Mutating a nanobody against a B30.2/SPRY domain

The target, from a B30.2/SPRY domain-containing protein of Otomorpha: MQHRTYWSFRGTSLYWHRYEAVHRLSSIPPNSSLRLNLCVSLWSDFCSFTLDPNTVEKYILLSEEGRVATYKRRSQKYPEHPERFEGHPQVLCRERVSGFCYWEVKWSGRIVNVAISYKEVPRKGRTDECGFGRNQQSWKLCCSQQGFSFWHDNSRTDIPIPPGSSSIVGVFVNHRAGRLAFYSVSGDTVTLLHRVKTTFSQPLYPGFWVGDRSSVKICVE

The starting nanobody (VHH): QVQLQESGGGLVQPGGSLRLSCAASGSISSLNILGWYRQDPGKGRELVALIFIDDYTVYAGSVKGRFTISRDNAKNTVYLEMSSLKPEDTAVYYCNALKFRSSRSVYEFWGQGTQVTVSS

Predicted complex (target, then binder):
């Protein structure tokens, strides 16, 4: 069952599985305990991401139950797989982004890219077709100690480091509305880094490019 | 812990306008969905408008084109601009916020409500 309805008592928004859950919540009398439990359950089912070991490039070590990706200079022993990246140190998540999702990642080290991509992105080679943000199939925020940049279709937008910068990045996707945004997260403060309005014609998957001496963690709280 | 306090309600004639405000005790920049709901006595709360963290907005059909939701992160305030008010818009209006940072951390906050009465 697809749950792609905007939050609306009257059904004025369409067809996001989280929004169908939110629509159900607005139909229930405001019993806060029951309503909150339903919201938490549906949210956790649709926006829970783990790194897919079938896609991970050989220099990336996955750890913490598929929530951490760390670049290692020693090749990891992964079996051959058609979906495995070869060339770019990249990995995709197993779960698709459907409807409305917000999640946070903590990065460390020299450089990481926080991405979303169609599943059809090519896996083998060092070409732009295979690199997140360097093609029409993917979007990324490049995070480094020198600052941030947004990439799509090999087009780069430099983003100044916000005051009080943090190693935590927030990602927001509204698939049906074609909206993507990246944020810098520092304590209670979430600062917009970049937003995109487009059309998403295929399911989206979170992904990461992990540079030498770098690591990224999908935050769970 | 975010506390929400509505203001700006009152009595207005049909066709009139009001601006509701919802002041938050903390930063609203991290709140994923902010909204306004309304309630008649003895009925459930009805969605009026939502604004998402990326400023995408959604409106109930009955208010579309007449109401505008907005927010000011610097003032930690959410607004509902209401115009062309009708007697059926009479209700207690509640500010609502949802905060979620991960798959397991979803929190909901409500204000105390402010009365809007549309009558001649």
């Amino acid at each position: 069952m697809q749950h792609r309805t905007y939050w609306s008592f009257r059904g004025t928004s369409l067809y996001w599985h989280r929004y169908e859950a939110v629509h159900r919540l607005s139909s229930i009398p405001p019993n806060s305990s029951l309503r909150l439990n339903l919201c938490v359950s549906l949210w956790s089912d649709f926006c829970s991401f783990t790194l897919d070991p079938n896609t991970v490039e050989k220099y990336i070590l996955l750890s913490e139950e598929g929530r951490v990706a760390t670049y290692k200079r020693r090749s990891q022993k992964y079996p051959e797989h058609p979906e495995r990246f070869e060339g770019h140190p990249q990995v995709l998540c197993r779960e698709r982004v459907s409807g409305f999702c917000y999640w946070e990642v903590k990065w460390s080290g020299r450089i990481v890219n926080v991405a979303i991509s169609y599943k059809e992105v090519p896996r083998k080679g060092r070409t732009d077709e295979c690199g997140f943000g360097r093609n029409q199939q993917s979007w990324k925020l490049c995070c480094s100690q020198q600052g941030f940049s947004f990439w799509h279709d090999n087009s780069r937008t430099d983003i100044p480091i916000p005051p009080g910068s943090s190693s935590i990045v927030g990602v927001f996707v509204n698939h049906r509305a074609g909206r993507l945004a990246f944020y810098s997260v520092s304590g209670d403060t979430v600062t917009l880094l970049h937003r995109v309005k487009t059309t998403f014609s295929q399911p989206l998957y979170p992904g990461f490019w992990v540079g030498d001496r770098s690591s990224v963690k999908i935050c769970v709280e | 812990q975010v506390q929400l306090q509505e203001s700006g309600g009152g009595l207005v004639q049909p066709g009139g306008s009001l601006r509701l405000s919802c002041a938050a005790s903390g930063s609203i920049s991290s709140l994923n969905i902010l909204g306004w709901y309304r309630q008649d006595p003895g009925k459930g709360r009805e969605l009026v408008a939502l604004i998402f963290i990326d400023d995408y907005t959604v409106y109930a059909g009955s208010v579309k084109g007449r109401f505008t939701i907005s927010r000011d992160n610097a003032k930690n305030t959410v607004y509902l601009e209401m115009s062309s008010l009708k007697p059926e818009d009479t209700a207690v209006y509640y500010c609502n916020a949802l905060k979620f940072r991960s798959s397991r951390s979803v929190y909901e906050f409500w204000g105390q409500g402010t009365q809007v009465t549309v009558s001649s």

The site centres on target strands that present Phe100, Tyr102, Phe172 and Tyr183. Around this aromatic patch lie the basic Arg179 and Arg195, the acidic Glu104 and Glu221, the stretch from Asp188 to Val190, and helical residues including Leu36 and Trp43. The nanobody reaches the site with all three CDR loops and some framework. Numbering is sequential along each chain, with no antibody scheme applied. All structures and binding effects here are predicted, and none is an experimental result.

Each variant is built on the reference, meaning the best design so far, and compared with it. Mutations are always in the binder.

The first variant combines Phe52→Trp in CDR2 with Ser103→Asp in CDR3. Phe52 rests on target Phe100 and Phe172, while Ser103 lies against target Ser44 and Ser48, making a backbone hydrogen bond with Ser44. Predicted affinity falls sharply. No reliable pose emerges, so there are no new contacts to inspect. The indole may be too large for the aromatic patch, or the new charge may be poorly accommodated; the two effects cannot be separated.

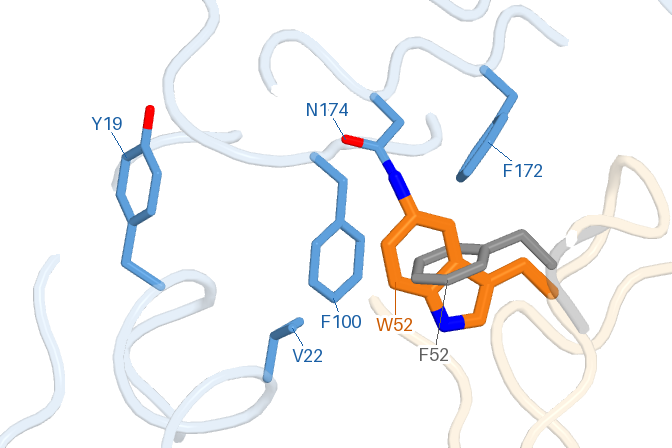
Binder Phe52→Trp, with the old side chain in gray, the new one in orange and target residues, including Phe100 and Phe172, in blue. Each close-up shows one of several predicted models, with close polar atoms joined by dashes; the text counts only contacts that most of the models share.

Tyr56→Leu replaces a CDR2 ring that lies against target Ala177 and Arg179. This variant scores far below the reference, and it too cannot be placed with confidence. A branched, wholly nonpolar side chain is perhaps a poor neighbour for the arginine, whose charged end can interact with a ring or a polar group.

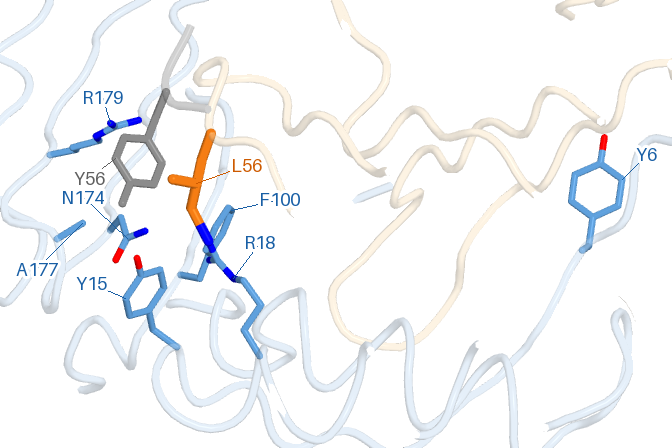
Binder Tyr56→Leu near target Asn174, Ala177 and Arg179.

In CDR3, Ser105→Arg changes a residue that only grazes target Glu221. Predicted affinity increases, and this becomes the reference. The arginine finds no stable partner, but the nanobody shifts: binder Asp54 gains a backbone hydrogen bond to target Arg195, while the losses include the salt bridge from binder Glu108 to target Arg35. The contacts offer no clear explanation for the gain.

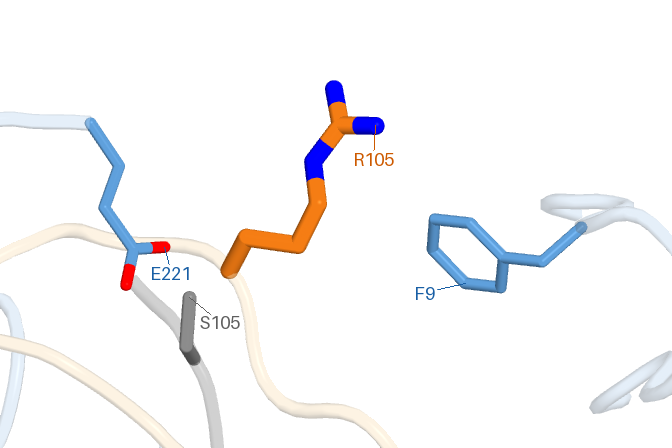
Binder Ser105→Arg with target Phe9 and Glu221.

Arg101→Asp reverses the charge of a CDR3 residue that now forms salt bridges with target Glu104 and Glu221. Predicted binding is greatly reduced, with no dependable pose. Placing a carboxylate beside those glutamates probably turns attraction into repulsion.

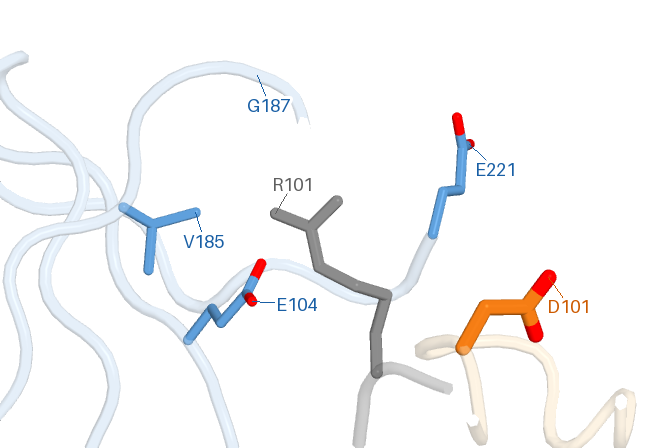
Binder Arg101→Asp near target Glu104 and Glu221.

In CDR1, Asn32→Ile replaces a polar side chain in marginal contact with target Tyr102. Predicted affinity rises sharply, and the mutation is carried forward. The pose adjusts, with the isoleucine settling against target Tyr102 and Phe172. It likely helps by covering aromatic surface without the cost of stripping water from an amide.

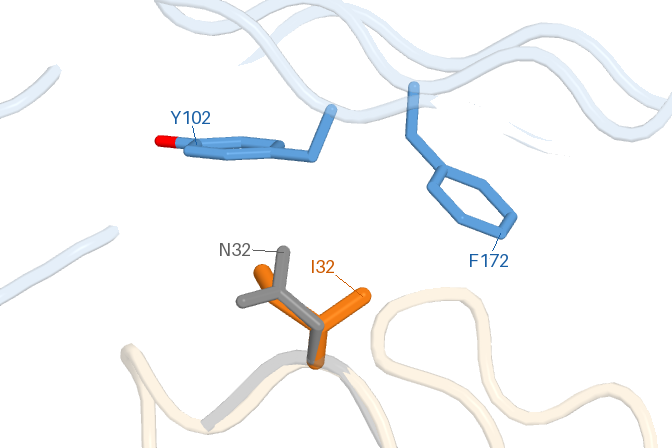
Binder Asn32→Ile beside target Tyr102 and Phe172, with the old binder laid onto the new pose.

Asp55→Asn neutralises the CDR2 residue that forms a salt bridge with target Arg195. Predicted affinity decreases. In the shifted pose the asparagine hardly reaches the arginine. Since the two side chains are nearly the same size, the missing charge is the likely cause.

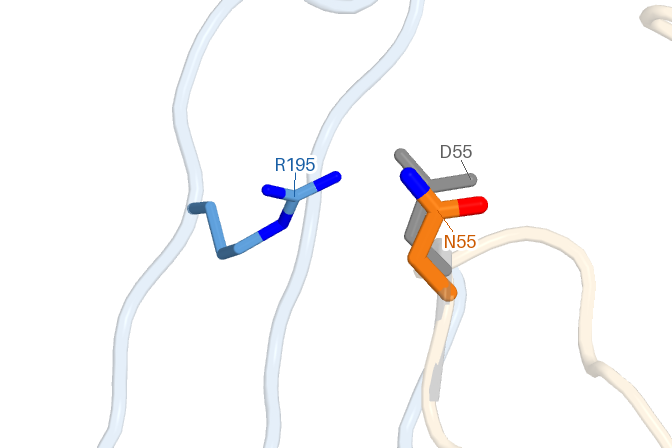
Binder Asp55→Asn beside target Arg195.

The next variant pairs Ser27→Arg in CDR1 with Asp55→Glu. Ser27 only brushes target Asp188, and Asp55 is paired with target Arg195. The combination scores below the reference. Glu55 keeps the salt bridge, and Arg27 meets target Asp188 and hydrogen-bonds to Thr189. However, the pose moves, separating binder Ser30 from target Val190 and breaking a salt bridge between binder Lys99 and target Asp188. Either longer side chain could be displacing the loops.

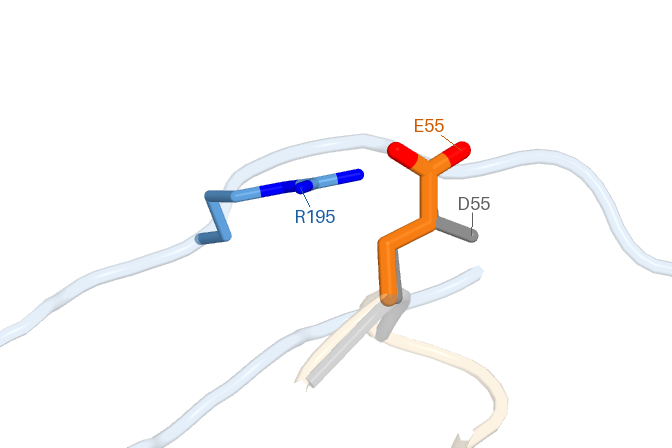
Binder Asp55→Glu beside target Arg195.

Val106→Pro alters a CDR3 residue that sits against target Trp43. Predicted binding is improved, making this the new reference. Proline keeps that contact, and as the pose shifts, binder Ile32 reaches Trp43 while binder Phe100 leaves it. Binder Ser27 also closes on target Asp188, and binder Val58 on target Asn31. Proline's restricted backbone may hold CDR3 in a shape that suits the wider interface.

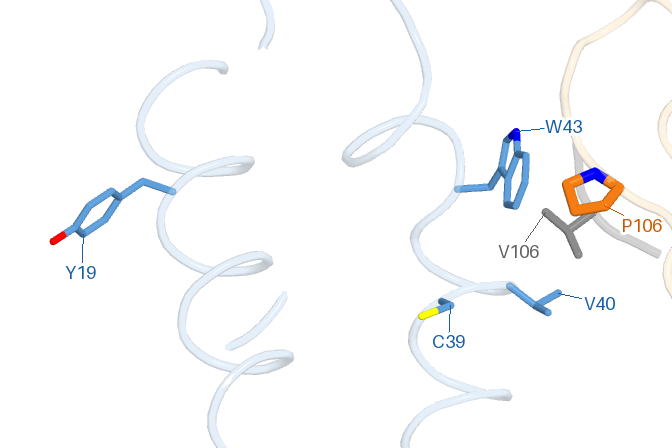
Binder Val106→Pro with target Val40 and Trp43.

Ser29→Ile changes a CDR1 residue that hydrogen-bonds to the backbone of target Val190. Predicted affinity falls steeply. Isoleucine touches Val190, but its side chain cannot make that bond. The pose shifts, binder Ser27 and Ser30 lose their packing, and the backbone bond from binder Asp54 to target Arg179 disappears. The small hydroxyl seems to help position the whole loop.

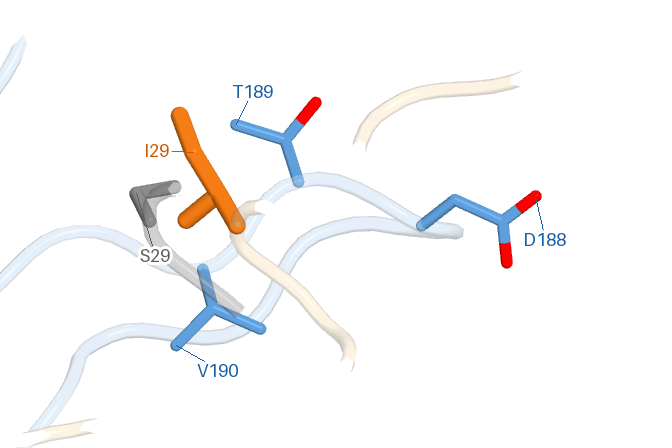
Binder Ser29→Ile alongside target Asp188, Thr189 and Val190.

Ile53→Leu moves a branch point in CDR2, where the isoleucine nestles among target Tyr102, Phe172 and Tyr183, its backbone bonded to Tyr183. The variant scores far below the reference. Leucine retains both tyrosines and the bond but loses Phe172. With the shift in pose, other contacts go too, including the backbone bond from binder Asp54 to target Tyr183. The patch appears to need a particular shape as well as hydrophobicity.

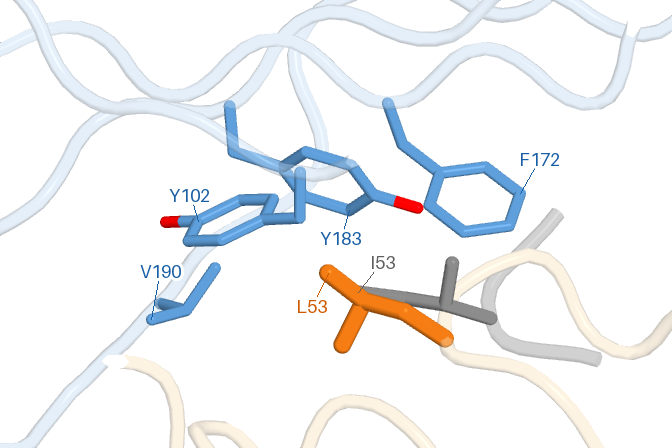
Binder Ile53→Leu among target Tyr102, Phe172 and Tyr183.

Asp55→Gly comes together with the reversion Pro106→Val, at residues that contact target Arg195 and Trp43 respectively. There is a large decrease in predicted affinity. Valine still meets Trp43, but glycine has no salt bridge and merely skims target Arg179. Both mutations probably contribute, since neutralising position 55 is unfavourable on its own and valine is the poorer residue at 106.

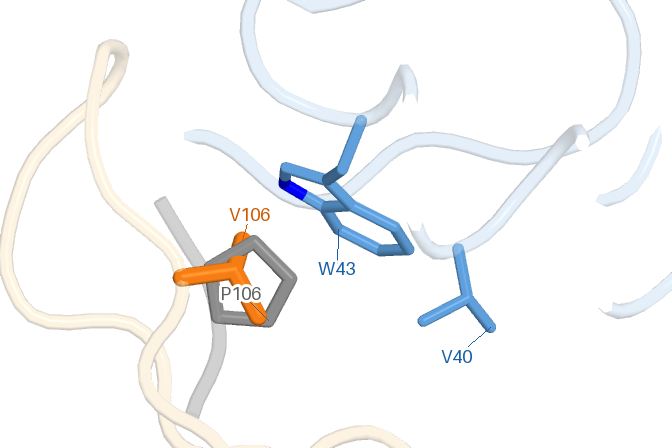
Binder Pro106→Val with target Val40 and Trp43.

Another variant joins Ile53→Leu and Asp55→Asn, changing the contacts with the target's aromatic patch and Arg195 at once. Predicted binding is strongly reduced. Leu53 picks up target Val190 but again misses Phe172, and Asn55 has no lasting partner. New contacts elsewhere, such as binder Leu47 on target Leu36, apparently cannot make up for these losses.

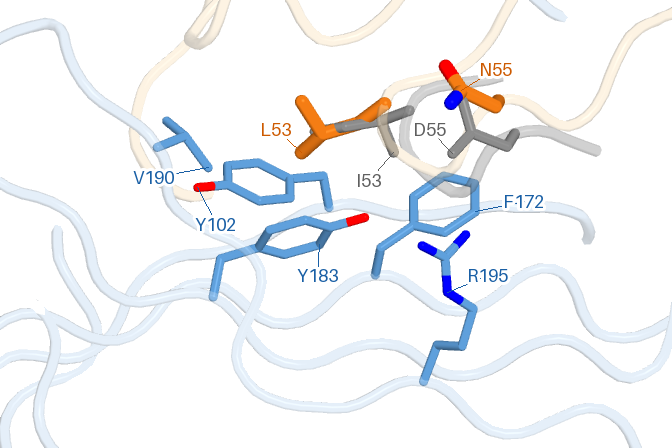
Binder Ile53→Leu and Asp55→Asn with target Tyr102, Phe172, Tyr183, Val190 and Arg195.

Ser27→Tyr puts a ring where the serine leans on target Asp188. Predicted binding is essentially unchanged, so the reference keeps serine. Tyrosine contacts the same aspartate, which suggests there is room here but little for the extra bulk to gain.

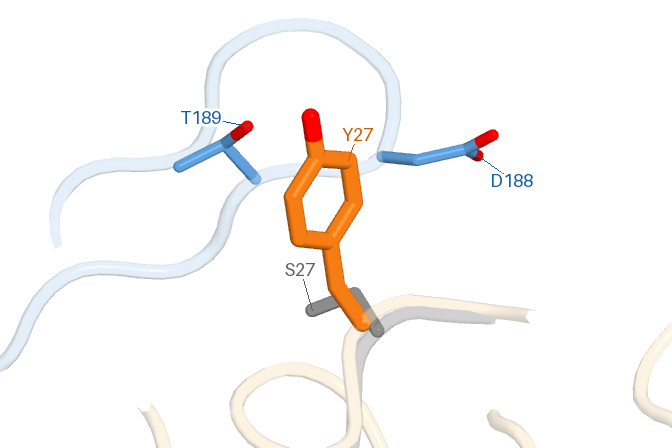
Binder Ser27→Tyr near target Asp188 and Thr189.

Leu50→Phe in CDR2 is combined with Ser103→Gly in CDR3. Leu50 contacts target Leu36, while Ser103 now only grazes target Val220. Predicted affinity rises, and both mutations enter the reference. Phe50 stays on Leu36, and Gly103 lightly touches target Ser48 and Cys219. Nearby, binder Arg101 gains packing against target Glu221, and binder Ser102 against Cys219. The ring may cover Leu36 better, or glycine may let CDR3 settle closer, but neither mutation is tested alone.

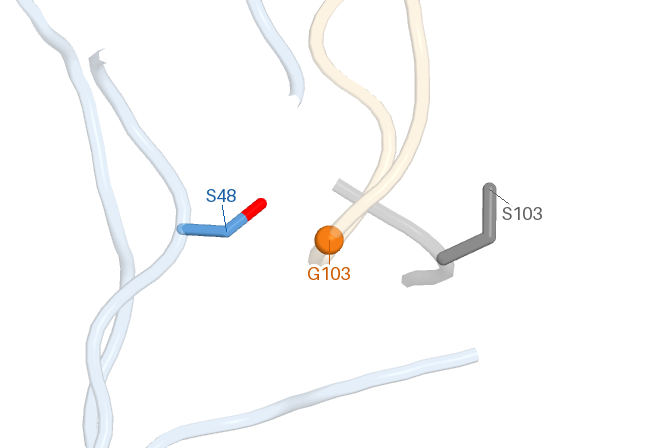
Binder Ser103→Gly near target Ser48, with the old binder laid onto the new pose.

Tyr56→Asn substitutes a small amide for the ring lying on target Ala177 and Arg179. The variant scores about level with the reference, which keeps tyrosine. Asparagine stays against Arg179, although the Ala177 contact and binder Asp54's backbone bond to Arg179 are lost. The ring thus looks dispensable here. Polarity may explain why asparagine fares better than leucine, though the two are tested on different references.

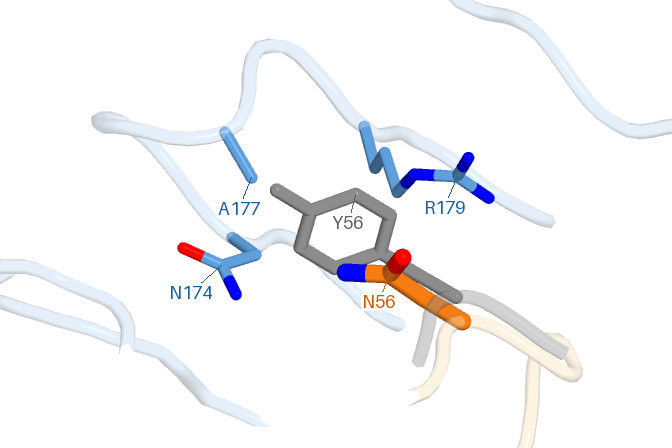
Binder Tyr56→Asn near target Asn174, Ala177 and Arg179.

The best design carries Asn32→Ile, Leu50→Phe, Ser103→Gly, Ser105→Arg and Val106→Pro. Its predicted binding is greatly improved over the start, and its interface is modelled with confidence.

The final sequence: QVQLQESGGGLVQPGGSLRLSCAASGSISSLIILGWYRQDPGKGRELVAFIFIDDYTVYAGSVKGRFTISRDNAKNTVYLEMSSLKPEDTAVYYCNALKFRSGRRPYEFWGQGTQVTVSS

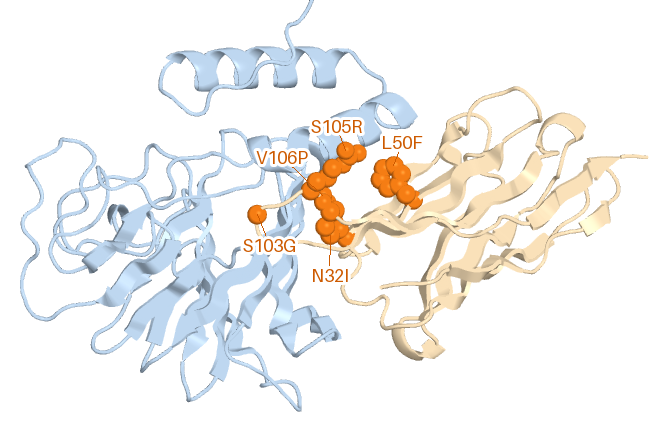
The whole final complex, with the target pale blue, the binder pale orange and the side chains that differ from the start as orange spheres.

For this target, the predictions favor closely fitted hydrophobic side chains over the aromatic patch: isoleucine at binder positions 32 and 53, alongside Phe52. Around that core they favor matched charges, with binder Asp54 and Asp55 facing target Arg179 and Arg195, and binder Arg101 facing the target's glutamates. They also prefer serine at binder position 29 for the target's Val190 backbone, and proline at 106 against target Trp43. Binder Arg105 helps for no clear reason, and Phe50 and Gly103 are supported only as a pair.

The changes to avoid in the binder, by the same predictions, are removing the charge at 55, reversing it at 101, and introducing isoleucine at 29 or leucine at 53 or 56. Tryptophan at 52 with aspartate at 103 is disfavored as a combination, as is arginine at 27 with glutamate at 55. There is some latitude at 27, which accepts tyrosine, and at 56, which accepts asparagine, but neither adds predicted affinity.